Researcher: The target is a glycoside hydrolase family 19 catalytic domain-containing protein, with this sequence: MPITEQQLLQVLPKARTVAGIFLPALNRAMVRWKIDSRLRAAAFLAQIGHESGQLRVLVENLNYSADALVRTWPSRFTAETAPAYARQPEKIGNRVYSGRMGNGPESSGDGWRYRGRGLIQLTGRDNYRAAGAALGLPLEDRPELLEQAEHAALSAAWWWANHGLNELADAGRIQDIGSIINTGKPGRVPHGAAERKALYDIAVRVLA

The starting nanobody, numbered sequentially along its chain, is: EVQLVESGGGLVQAGGSLRLSCVASGIDIKHIIMAWYRQPPGNERDWVATIVGTETAYADSVKGRFTVSRDNAKNTLYLQMNSLEPEDTATYYCWDAEFDIWGQGTLVTVSS

Structure prediction before any mutation:
């Protein structure tokens, strides 16, 4: 269902500077992918708000310290190896996403090229290819297109619908929605669960 | 460290033009959302223009007269200001959405 700029800013107050750009894109994307009820829209806004820093971050920042690399990816870094990557986003991306989600080896550059973009942080070569096919955009060849507000909104709404999240929103299963976005599976406690829930509660009230 | 440094301000007569620059260091502005704000003397900071990817938006008071753009090779955000009016007198700031960093500002004075 279409939302107003006032409603968007009541849910996502930090989006004030970008709302004029994102609002029309979000409304078109929600109509296209059937995010067309109060509960669906509230859940969608809460999740994209959490994932994108309230519409202010479209591209994953991989500028990790050595300690943060070890904490975040202990299977990829040790205290001995992490300093060689610290504060080097491209090297980090190619290391942490190598051989995953259809990415080639670290030397291919795929991890950095297909790093997280858009309002739900679409990541990985296979995911960019699938989104491109569904949306009619050359995303595998030009992944940076997801840095535009229209494509960021459309890909997020497509991904949402393609993963059955409209139906989970109808059932009030908000933690499962966050779990699927964060971990790929239902039934987990997602990172940022409290923030996602708080945004949802506000959005339900605002969209009444 | 992330730093934004504005320049290009000055005194201009009404009807004139200025181009403001904001040079960024410590971040790659190609991938981030950026904006211009202005603070008229004795007033609050007001939003002027935003850029997201290649898309732009403007406050009603400047629409049609101001253009925000960026040169990714120079890591520089621009504000082209045409048909300046005395009401445009302000300190102009660039802002980065990801880190919530502000520049020091550059003063624009438009005389009648």
């Amino acid at each position: 269902m279409p939302i107003t700029e006032q409603q968007l800013l009541q849910v996502l107050p930090k989006a004030r500077t970008v709302a004029g750009i994102f609002l029309p894109a979000l409304n078109r994307a929600m109509v296209r992918w059937k995010i067309d009820s109060r509960l669906r829209a509230a859940a969608f806004l809460a999740q994209i708000g959490h994932e994108s820093g309230q519409l202010r971050v479209l591209v994953e920042n991989l500028n990790y310290s050595a300690d943060a690399l070890v904490r975040t990816w202990p299977s990829r870094f040790t205290a001995e190896t992490a300093p060689a990557y610290a504060r080097q986003p491209e090297k980090i991306g190619n290391r942490v996403y190598s051989g995953r989600m259809g990415n080639g080896p670290e030397s291919s550059g795929d991890g950095w090229r297909y790093r997280g973009r858009g309002l739900i942080q679409l990541t990985g070569r296979d995911n960019y290819r699938a989104a491109g096919a569904a949306l009619g955009l050359p995303l595998e060849d030009r992944p940076e297109l997801l840095e535009q507000a229209e494509h960021a909104a459309l890909s997020a709404a497509w991904w949402w619908a393609n993963h059955g999240l409209n139906e989970l929103a109808d059932a009030g299963r908000i933690q499962d929605i966050g779990s699927i976005i964060n971990t790929g599976k239902p039934g987990r406690v997602p990172h940022g669960a409290a923030e996602r829930k708080a945004l949802y509660d506000i959005a339900v009230r605002v969209l009444a | 460290e992330v730093q934004l440094v504005e320049s290009g301000g000055g005194l201009v007569q009404a009807g004139g033009s200025l181009r403001l620059s904001c040079v960024a260091s410590g971040i790659d502005i190609k991938h981030i959302i950026m904006a211009w704000y202005r603070q008229p003397p004795g007033n609050e900071r007001d939003w002027v223009a935003t850029i997201v990817g290649t898309e732009t938006a403007y406050a009603d008071s400047v629409k049609g007269r101001f253009t925000v753009s960026r040169d990714n090779a120079k890591n520089t955000l621009y504000l082209q200001m045409n048909s300046l009016e005395p009401e445009d007198t302000a300190t102009y700031y660039c802002w980065d959405a990801e880190f919530d960093i502000w520049g020091q500002g550059t003063l624009v004075t438009v005389s009648s």

Modeller: The structures and binding effects here all come from a model, and none is an experimental measurement.

Researcher: The first candidate changes the binder's glutamate 98 to glutamine, in CDR3. The glutamate rests against the target's Val57 and Asn61 and hydrogen-bonds to the latter. What happens?

Modeller: It is predicted to bind about as well, so the starting design stays. Gln98 keeps Val57 but loses Asn61, while the binder's Ile33 picks up the target's Leu58. Neither the charge nor that hydrogen bond seems essential.

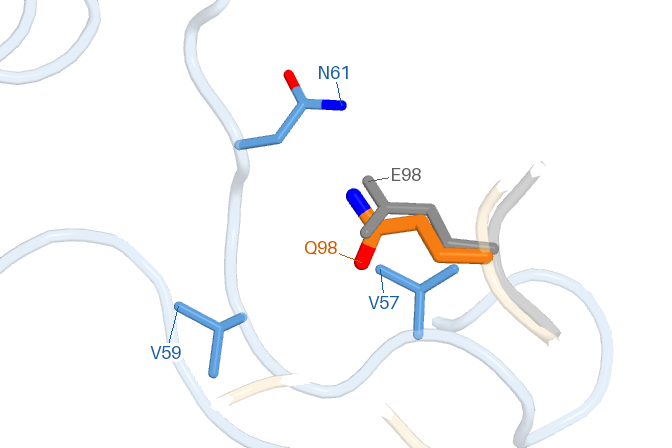
Glutamate 98 to glutamine near the target's Val57, Val59 and Asn61, with the old side chain gray, the new one orange and target residues blue. Here and below, any dashes link polar atoms that lie close in one sampled model; the text counts only contacts that most of the models share.

Researcher: What about valine 52 to alanine in the binder's CDR2? The valine sits against Ile21 and Phe22 on a target helix.

Modeller: That is expected to hurt badly, and it is dropped. The model finds no reliable way to place the binder. Alanine has two fewer methyl groups, so it probably leaves a gap against this hydrophobic patch.

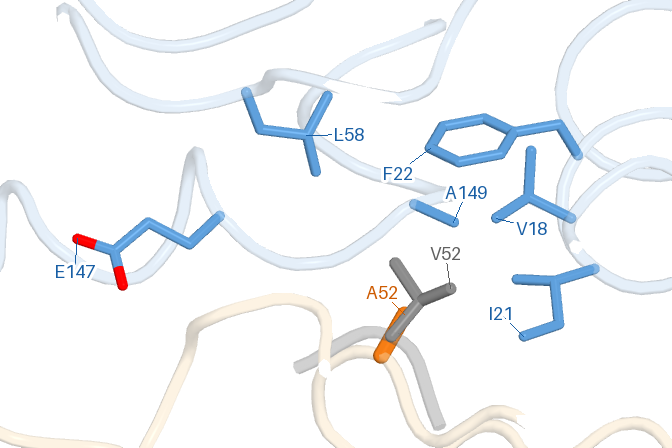
Valine 52 to alanine, with target residues including Val18, Ile21 and Phe22.

Researcher: Suppose the binder takes lysine 30 to glutamate, in CDR1, together with glutamate 98 to glutamine. Lys30 only grazes the target's Glu147, and Glu98 meets its Val57 and Asn61.

Modeller: This pair is predicted to bind better and becomes the best design so far. Glu30 still only grazes Glu147, and the shifts around Gln98 and Ile33 repeat those seen before. Since glutamine alone made little difference, the gain probably comes from Glu30, by itself or in combination. The contacts don't explain why.

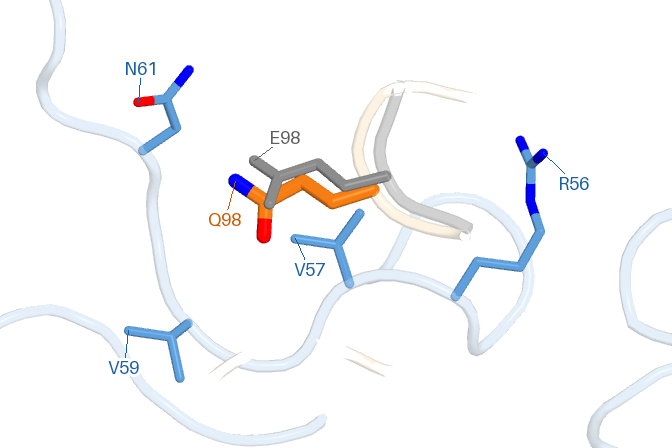
Glutamate 98 to glutamine, with the target's Arg56, Val57, Val59 and Asn61.

Researcher: On that design, how does threonine 56 to phenylalanine fare? This CDR2 residue just brushes the target's Ile21.

Modeller: Predicted binding hardly moves, so the threonine stays. The ring makes no more contact with Ile21 than the threonine does, which suggests that the extra bulk mostly lies outside the interface.

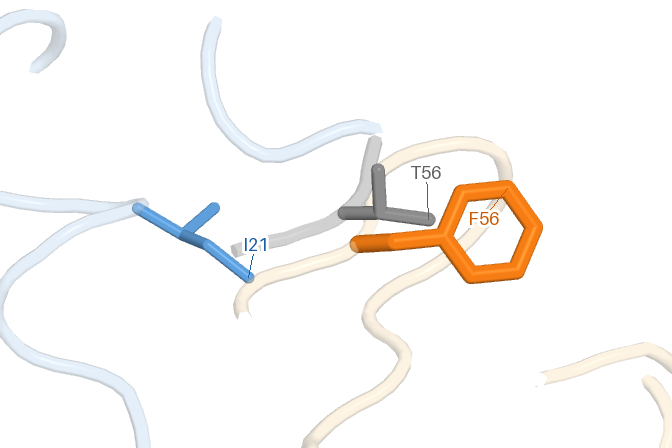
Threonine 56 to phenylalanine beside the target's Ile21.

Researcher: Next are alanine 97 to glycine and glutamine 98 to asparagine, both in CDR3. They lie against the target's Arg56 and Val57, respectively.

Modeller: By the model, this candidate is much less likely to bind, and neither mutation is kept. No dependable bound arrangement emerges. Glycine removes a methyl group and may loosen the loop, while asparagine has less reach, but the blame can't be assigned to either alone.

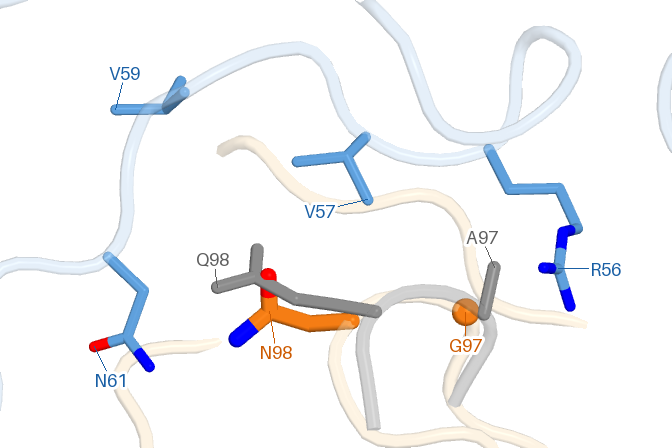
Alanine 97 to glycine and glutamine 98 to asparagine, overlaid on the earlier design's pose near the target's Arg56, Val57 and Asn61.

Researcher: And histidine 31 to phenylalanine? In CDR1, the histidine contacts the target's Val59 and Glu147 and hydrogen-bonds to that glutamate.

Modeller: The mutation is expected to hurt severely, so His31 remains. The binder's placement becomes uncertain. Phenylalanine offers a ring but no hydrogen-bond donor, which would likely leave the target's carboxylate facing a greasy surface without its partner.

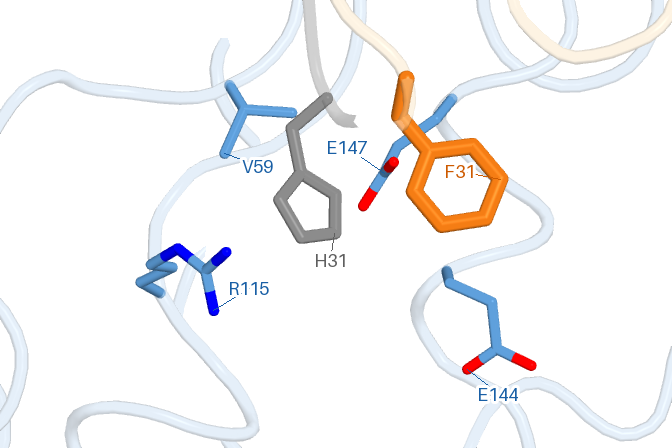
Histidine 31 to phenylalanine, overlaid on the earlier design's pose with the target's Val59, Arg115, Glu144 and Glu147.

Researcher: What does glycine 53 to serine do? That CDR2 glycine makes only glancing contact with the target's Glu147.

Modeller: The candidate is predicted to bind much better and is now the best design so far. Ser53 settles against the target's Glu147 and Gln148, and the binder's Glu55 also reaches Gln148. A small polar side chain plausibly fills spare room beside these polar residues, and replacing glycine may steady the loop.

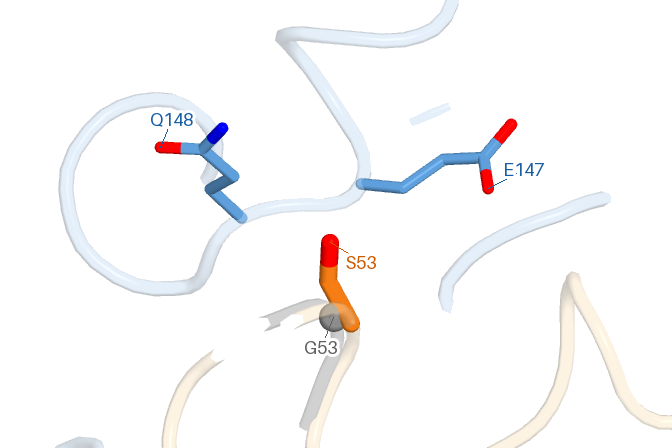
Glycine 53 to serine, with the target's Glu147 and Gln148.

Researcher: Now take threonine 50 to asparagine with valine 52 to isoleucine, in CDR2. Thr50 touches the target's Thr17 and Ile21 and hydrogen-bonds to the Thr17 backbone. Val52 meets the target's Ile21 and Phe22.

Modeller: Together they are expected to hurt a great deal, and both are discarded. The model cannot settle on a complex. Asparagine may disturb the backbone hydrogen bond, or isoleucine may crowd the patch; this candidate cannot separate the two.

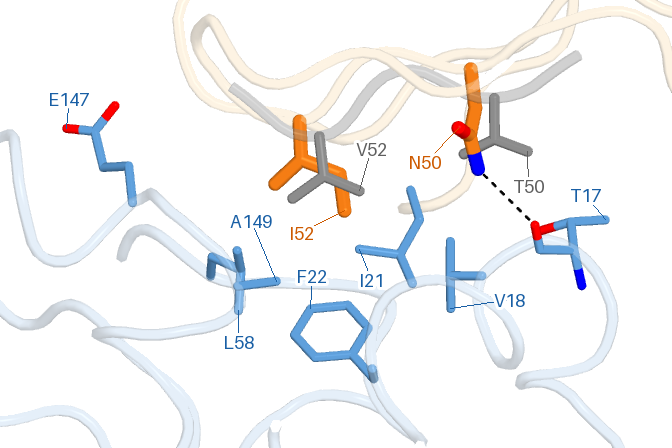
Threonine 50 to asparagine and valine 52 to isoleucine, with target residues including Thr17, Ile21 and Phe22.

Researcher: How about glutamate 55 to asparagine? This CDR2 glutamate lies along the target's Ile21, Gln148 and Ala149, with a hydrogen bond to the Ala149 backbone.

Modeller: It is predicted to bind worse, so Glu55 is retained. Asn55 preserves the hydrogen bond and the Ile21 contact but no longer nestles against Gln148 or Ala149. Shorter reach or the missing charge could be responsible.

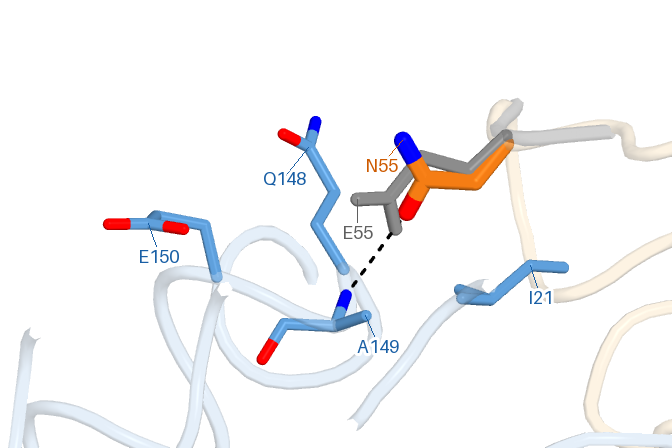
Glutamate 55 to asparagine, with the target's Ile21, Gln148, Ala149 and Glu150.

Researcher: Back in CDR3, what comes of glutamine 98 to leucine? The glutamine leans on the target's Val57.

Modeller: That candidate is far less likely to bind, by the model, and glutamine stays. Leu98 touches both Val57 and Asn61, and the binder's Trp47 gains the target's Thr17, though its Glu55 loses the target's Gln148. These shifts don't readily explain the drop. With glutamate and glutamine both tolerated, the site may prefer a polar tip.

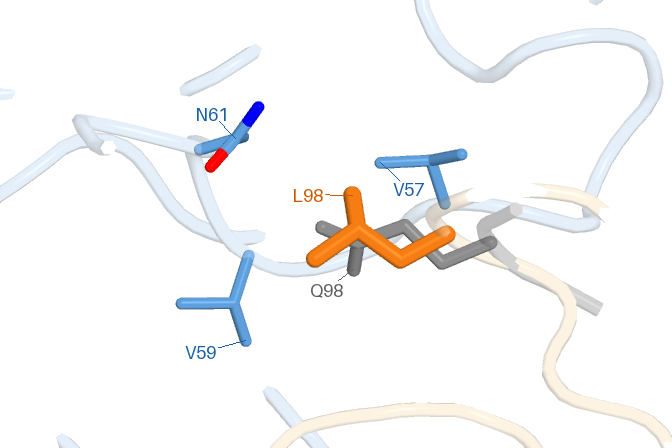
Glutamine 98 to leucine, with the target's Val57, Val59 and Asn61.

Researcher: And valine 52 to threonine, where the binder's valine meets the target's Ile21 and Phe22?

Modeller: The model predicts far worse binding, so the valine stays. No trustworthy placement is found. Threonine has nearly the same shape but swaps a methyl for a hydroxyl, which is probably costly to bury here. Taken with the alanine result, this suggests that both size and hydrophobicity matter.

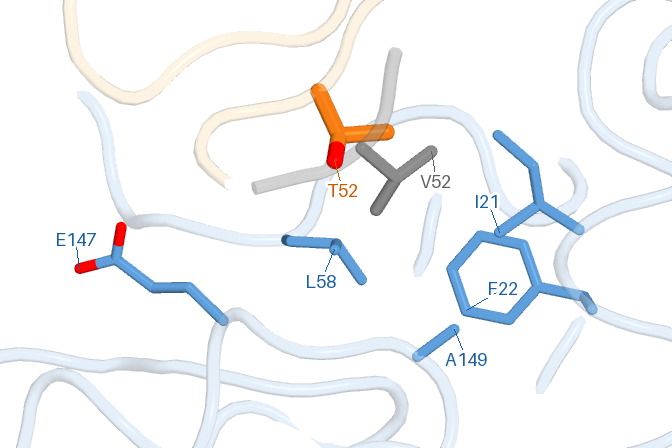
Valine 52 to threonine, with target residues including Ile21, Phe22 and Leu58.

Researcher: What about alanine 57 to aspartate in the binder's CDR2? The alanine touches the target's Ile21.

Modeller: This is expected to help, and it becomes the best design so far. Asp57 keeps Ile21 and extends to the target's Gly20. The binder's framework residue Tyr37 also presses against the target's Thr17. A slightly larger footprint on the helix may account for the gain, although no specific partner for the charge appears.

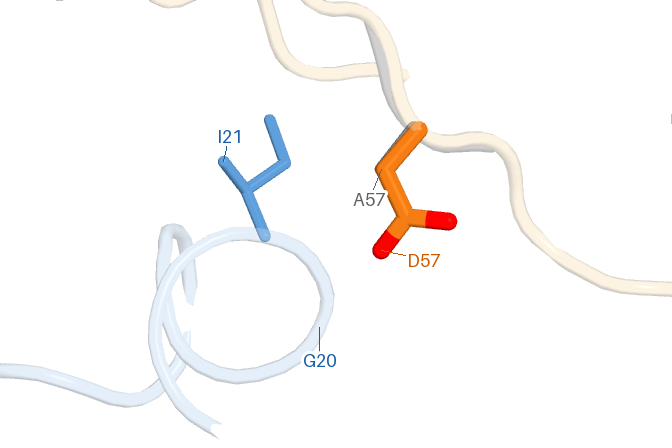
Alanine 57 to aspartate, with the target's Gly20 and Ile21.

Researcher: Consider isoleucine 33 to asparagine in CDR1. The isoleucine fits against the target's Val18, Arg56 and Leu58.

Modeller: By the model, binding becomes much less likely, and the mutation is rejected. The binder no longer has a well-defined position on the target. Val18 and Leu58 present hydrocarbon surfaces, which probably give a polar amide little in return for the water it sheds.

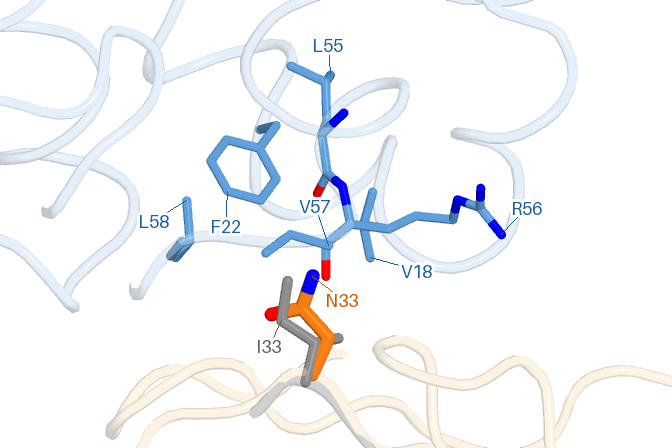
Isoleucine 33 to asparagine, overlaid on the earlier design's pose with target residues including Val18, Arg56 and Leu58.

Researcher: How does serine 53 to leucine do? The binder's serine sits against the target's Glu147 and Gln148.

Modeller: It is predicted to bind far worse, so serine is kept. Leu53 touches the same residues, while the binder's Tyr37 loses its snug fit against the target's Thr17. A bulky hydrophobic group likely suits this polar spot poorly and may nudge the binder out of position.

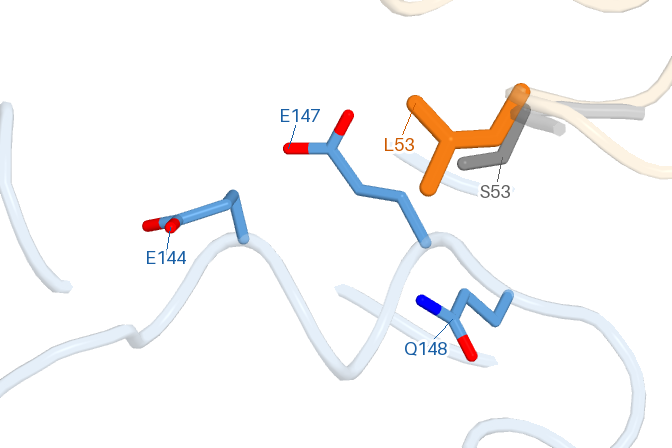
Serine 53 to leucine, with the target's Glu144, Glu147 and Gln148.

Researcher: Then comes threonine 56 to isoleucine, where the binder's threonine skims the target's Ile21.

Modeller: The candidate is about equally likely to bind, by the model, and isn't adopted. Ile56 remains at the fringe. The binder's Glu55 loses its contacts with the target's Gln148 and Ala149, hydrogen bond included, at no evident cost. Those contacts alone may therefore not explain the earlier asparagine result at position 55.

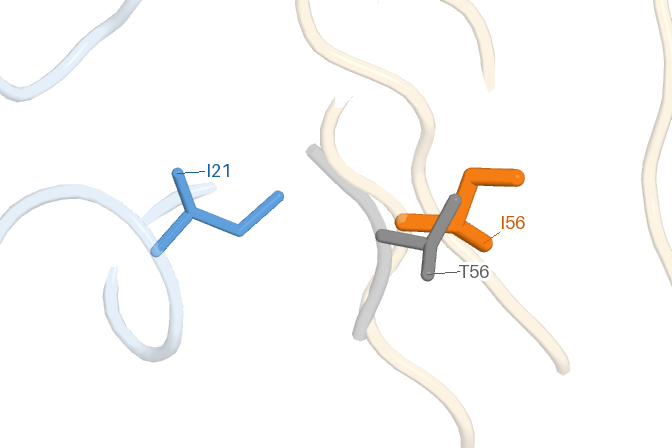
Threonine 56 to isoleucine beside the target's Ile21.

Researcher: And threonine 56 to alanine, at that same light contact with the target's Ile21?

Modeller: It is expected neither to help nor to hurt, so Thr56 remains. Ala56 hardly reaches Ile21. The binder's Phe99 gains the target's Asn61, while the binder's Ser53 loses Glu147 and its Glu55 loses Gln148 and the Ala149 hydrogen bond. Position 56 seems too peripheral for its side chain to matter much.

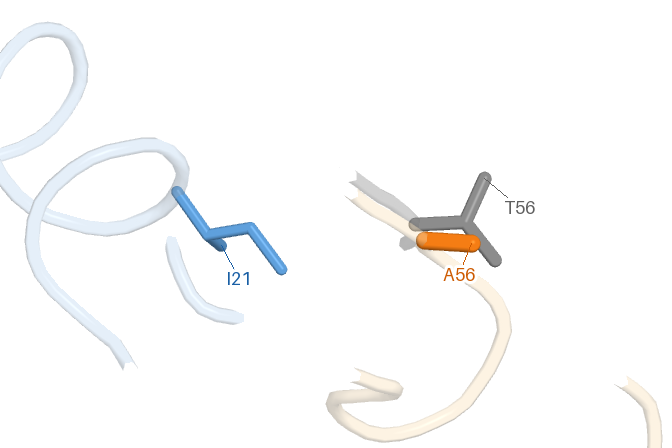
Threonine 56 to alanine beside the target's Ile21.

Researcher: What happens with aspartate 57 to valine plus glutamine 98 to leucine? The binder's Asp57 touches the target's Gly20 and Ile21, and its Gln98 touches the target's Val57.

Modeller: The pair is predicted to bind much worse and is not carried forward. The binder's new valine keeps only Ile21, while Leu98 again adds Asn61. The binder's Tyr37, Thr50 and Glu55 lose close contact with the target's Thr17, Ile21 and Gln148, respectively. Leucine was already damaging alone in the predictions, so the valine's own effect is unclear.

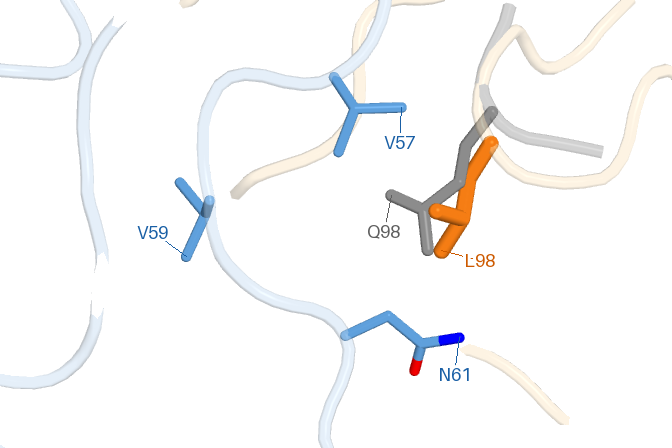
Glutamine 98 to leucine, with the target's Val57, Val59 and Asn61.

Researcher: Which design comes out best overall?

Modeller: The one carrying lysine 30 to glutamate, glycine 53 to serine, alanine 57 to aspartate and glutamate 98 to glutamine. It is predicted to bind far better than the start, with a confidently modelled interface. Its sequence is: EVQLVESGGGLVQAGGSLRLSCVASGIDIEHIIMAWYRQPPGNERDWVATIVSTETDYADSVKGRFTVSRDNAKNTLYLQMNSLEPEDTATYYCWDAQFDIWGQGTLVTVSS

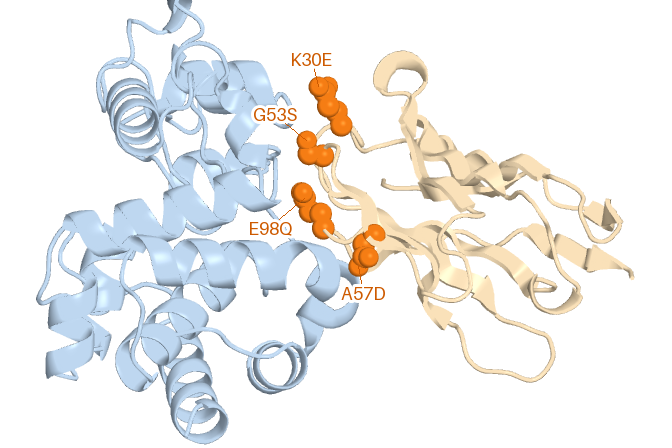
The whole final complex, with the target pale blue, the binder pale orange and the side chains that differ from the start as orange spheres.

Researcher: So what does this target want from a binder?

Modeller: The predictions favor a closely fitted hydrophobic center: the binder's Val52 against the target's Ile21 and Phe22, and its Ile33 against Val18, Arg56 and Leu58. Around that, they favor polar side chains. The binder's His31 hydrogen-bonds to the target's Glu147, a small Ser53 fits beside Glu147 and Gln148, and Glu55 reaches the backbone of Ala149 and Glu150.

Along the target's helix, the binder's Asp57 covers Gly20 and Ile21, while its Tyr37, Thr50 and Trp95 gather around Thr17, though none of those three is changed alone. In CDR3, Ala97 rests on the target's Arg56, and position 98 accepts glutamine or glutamate. Glutamate at binder position 30 appears favorable for unclear reasons, and position 56 tolerates small and large residues alike.

The predictions argue against shrinking Val52, making binder position 33 or 52 polar, replacing Glu55 with asparagine, or trimming 97 and 98 together. They also disfavor bulky hydrophobic replacements at 31, 53 and 98, even where these touch as much of the target as before.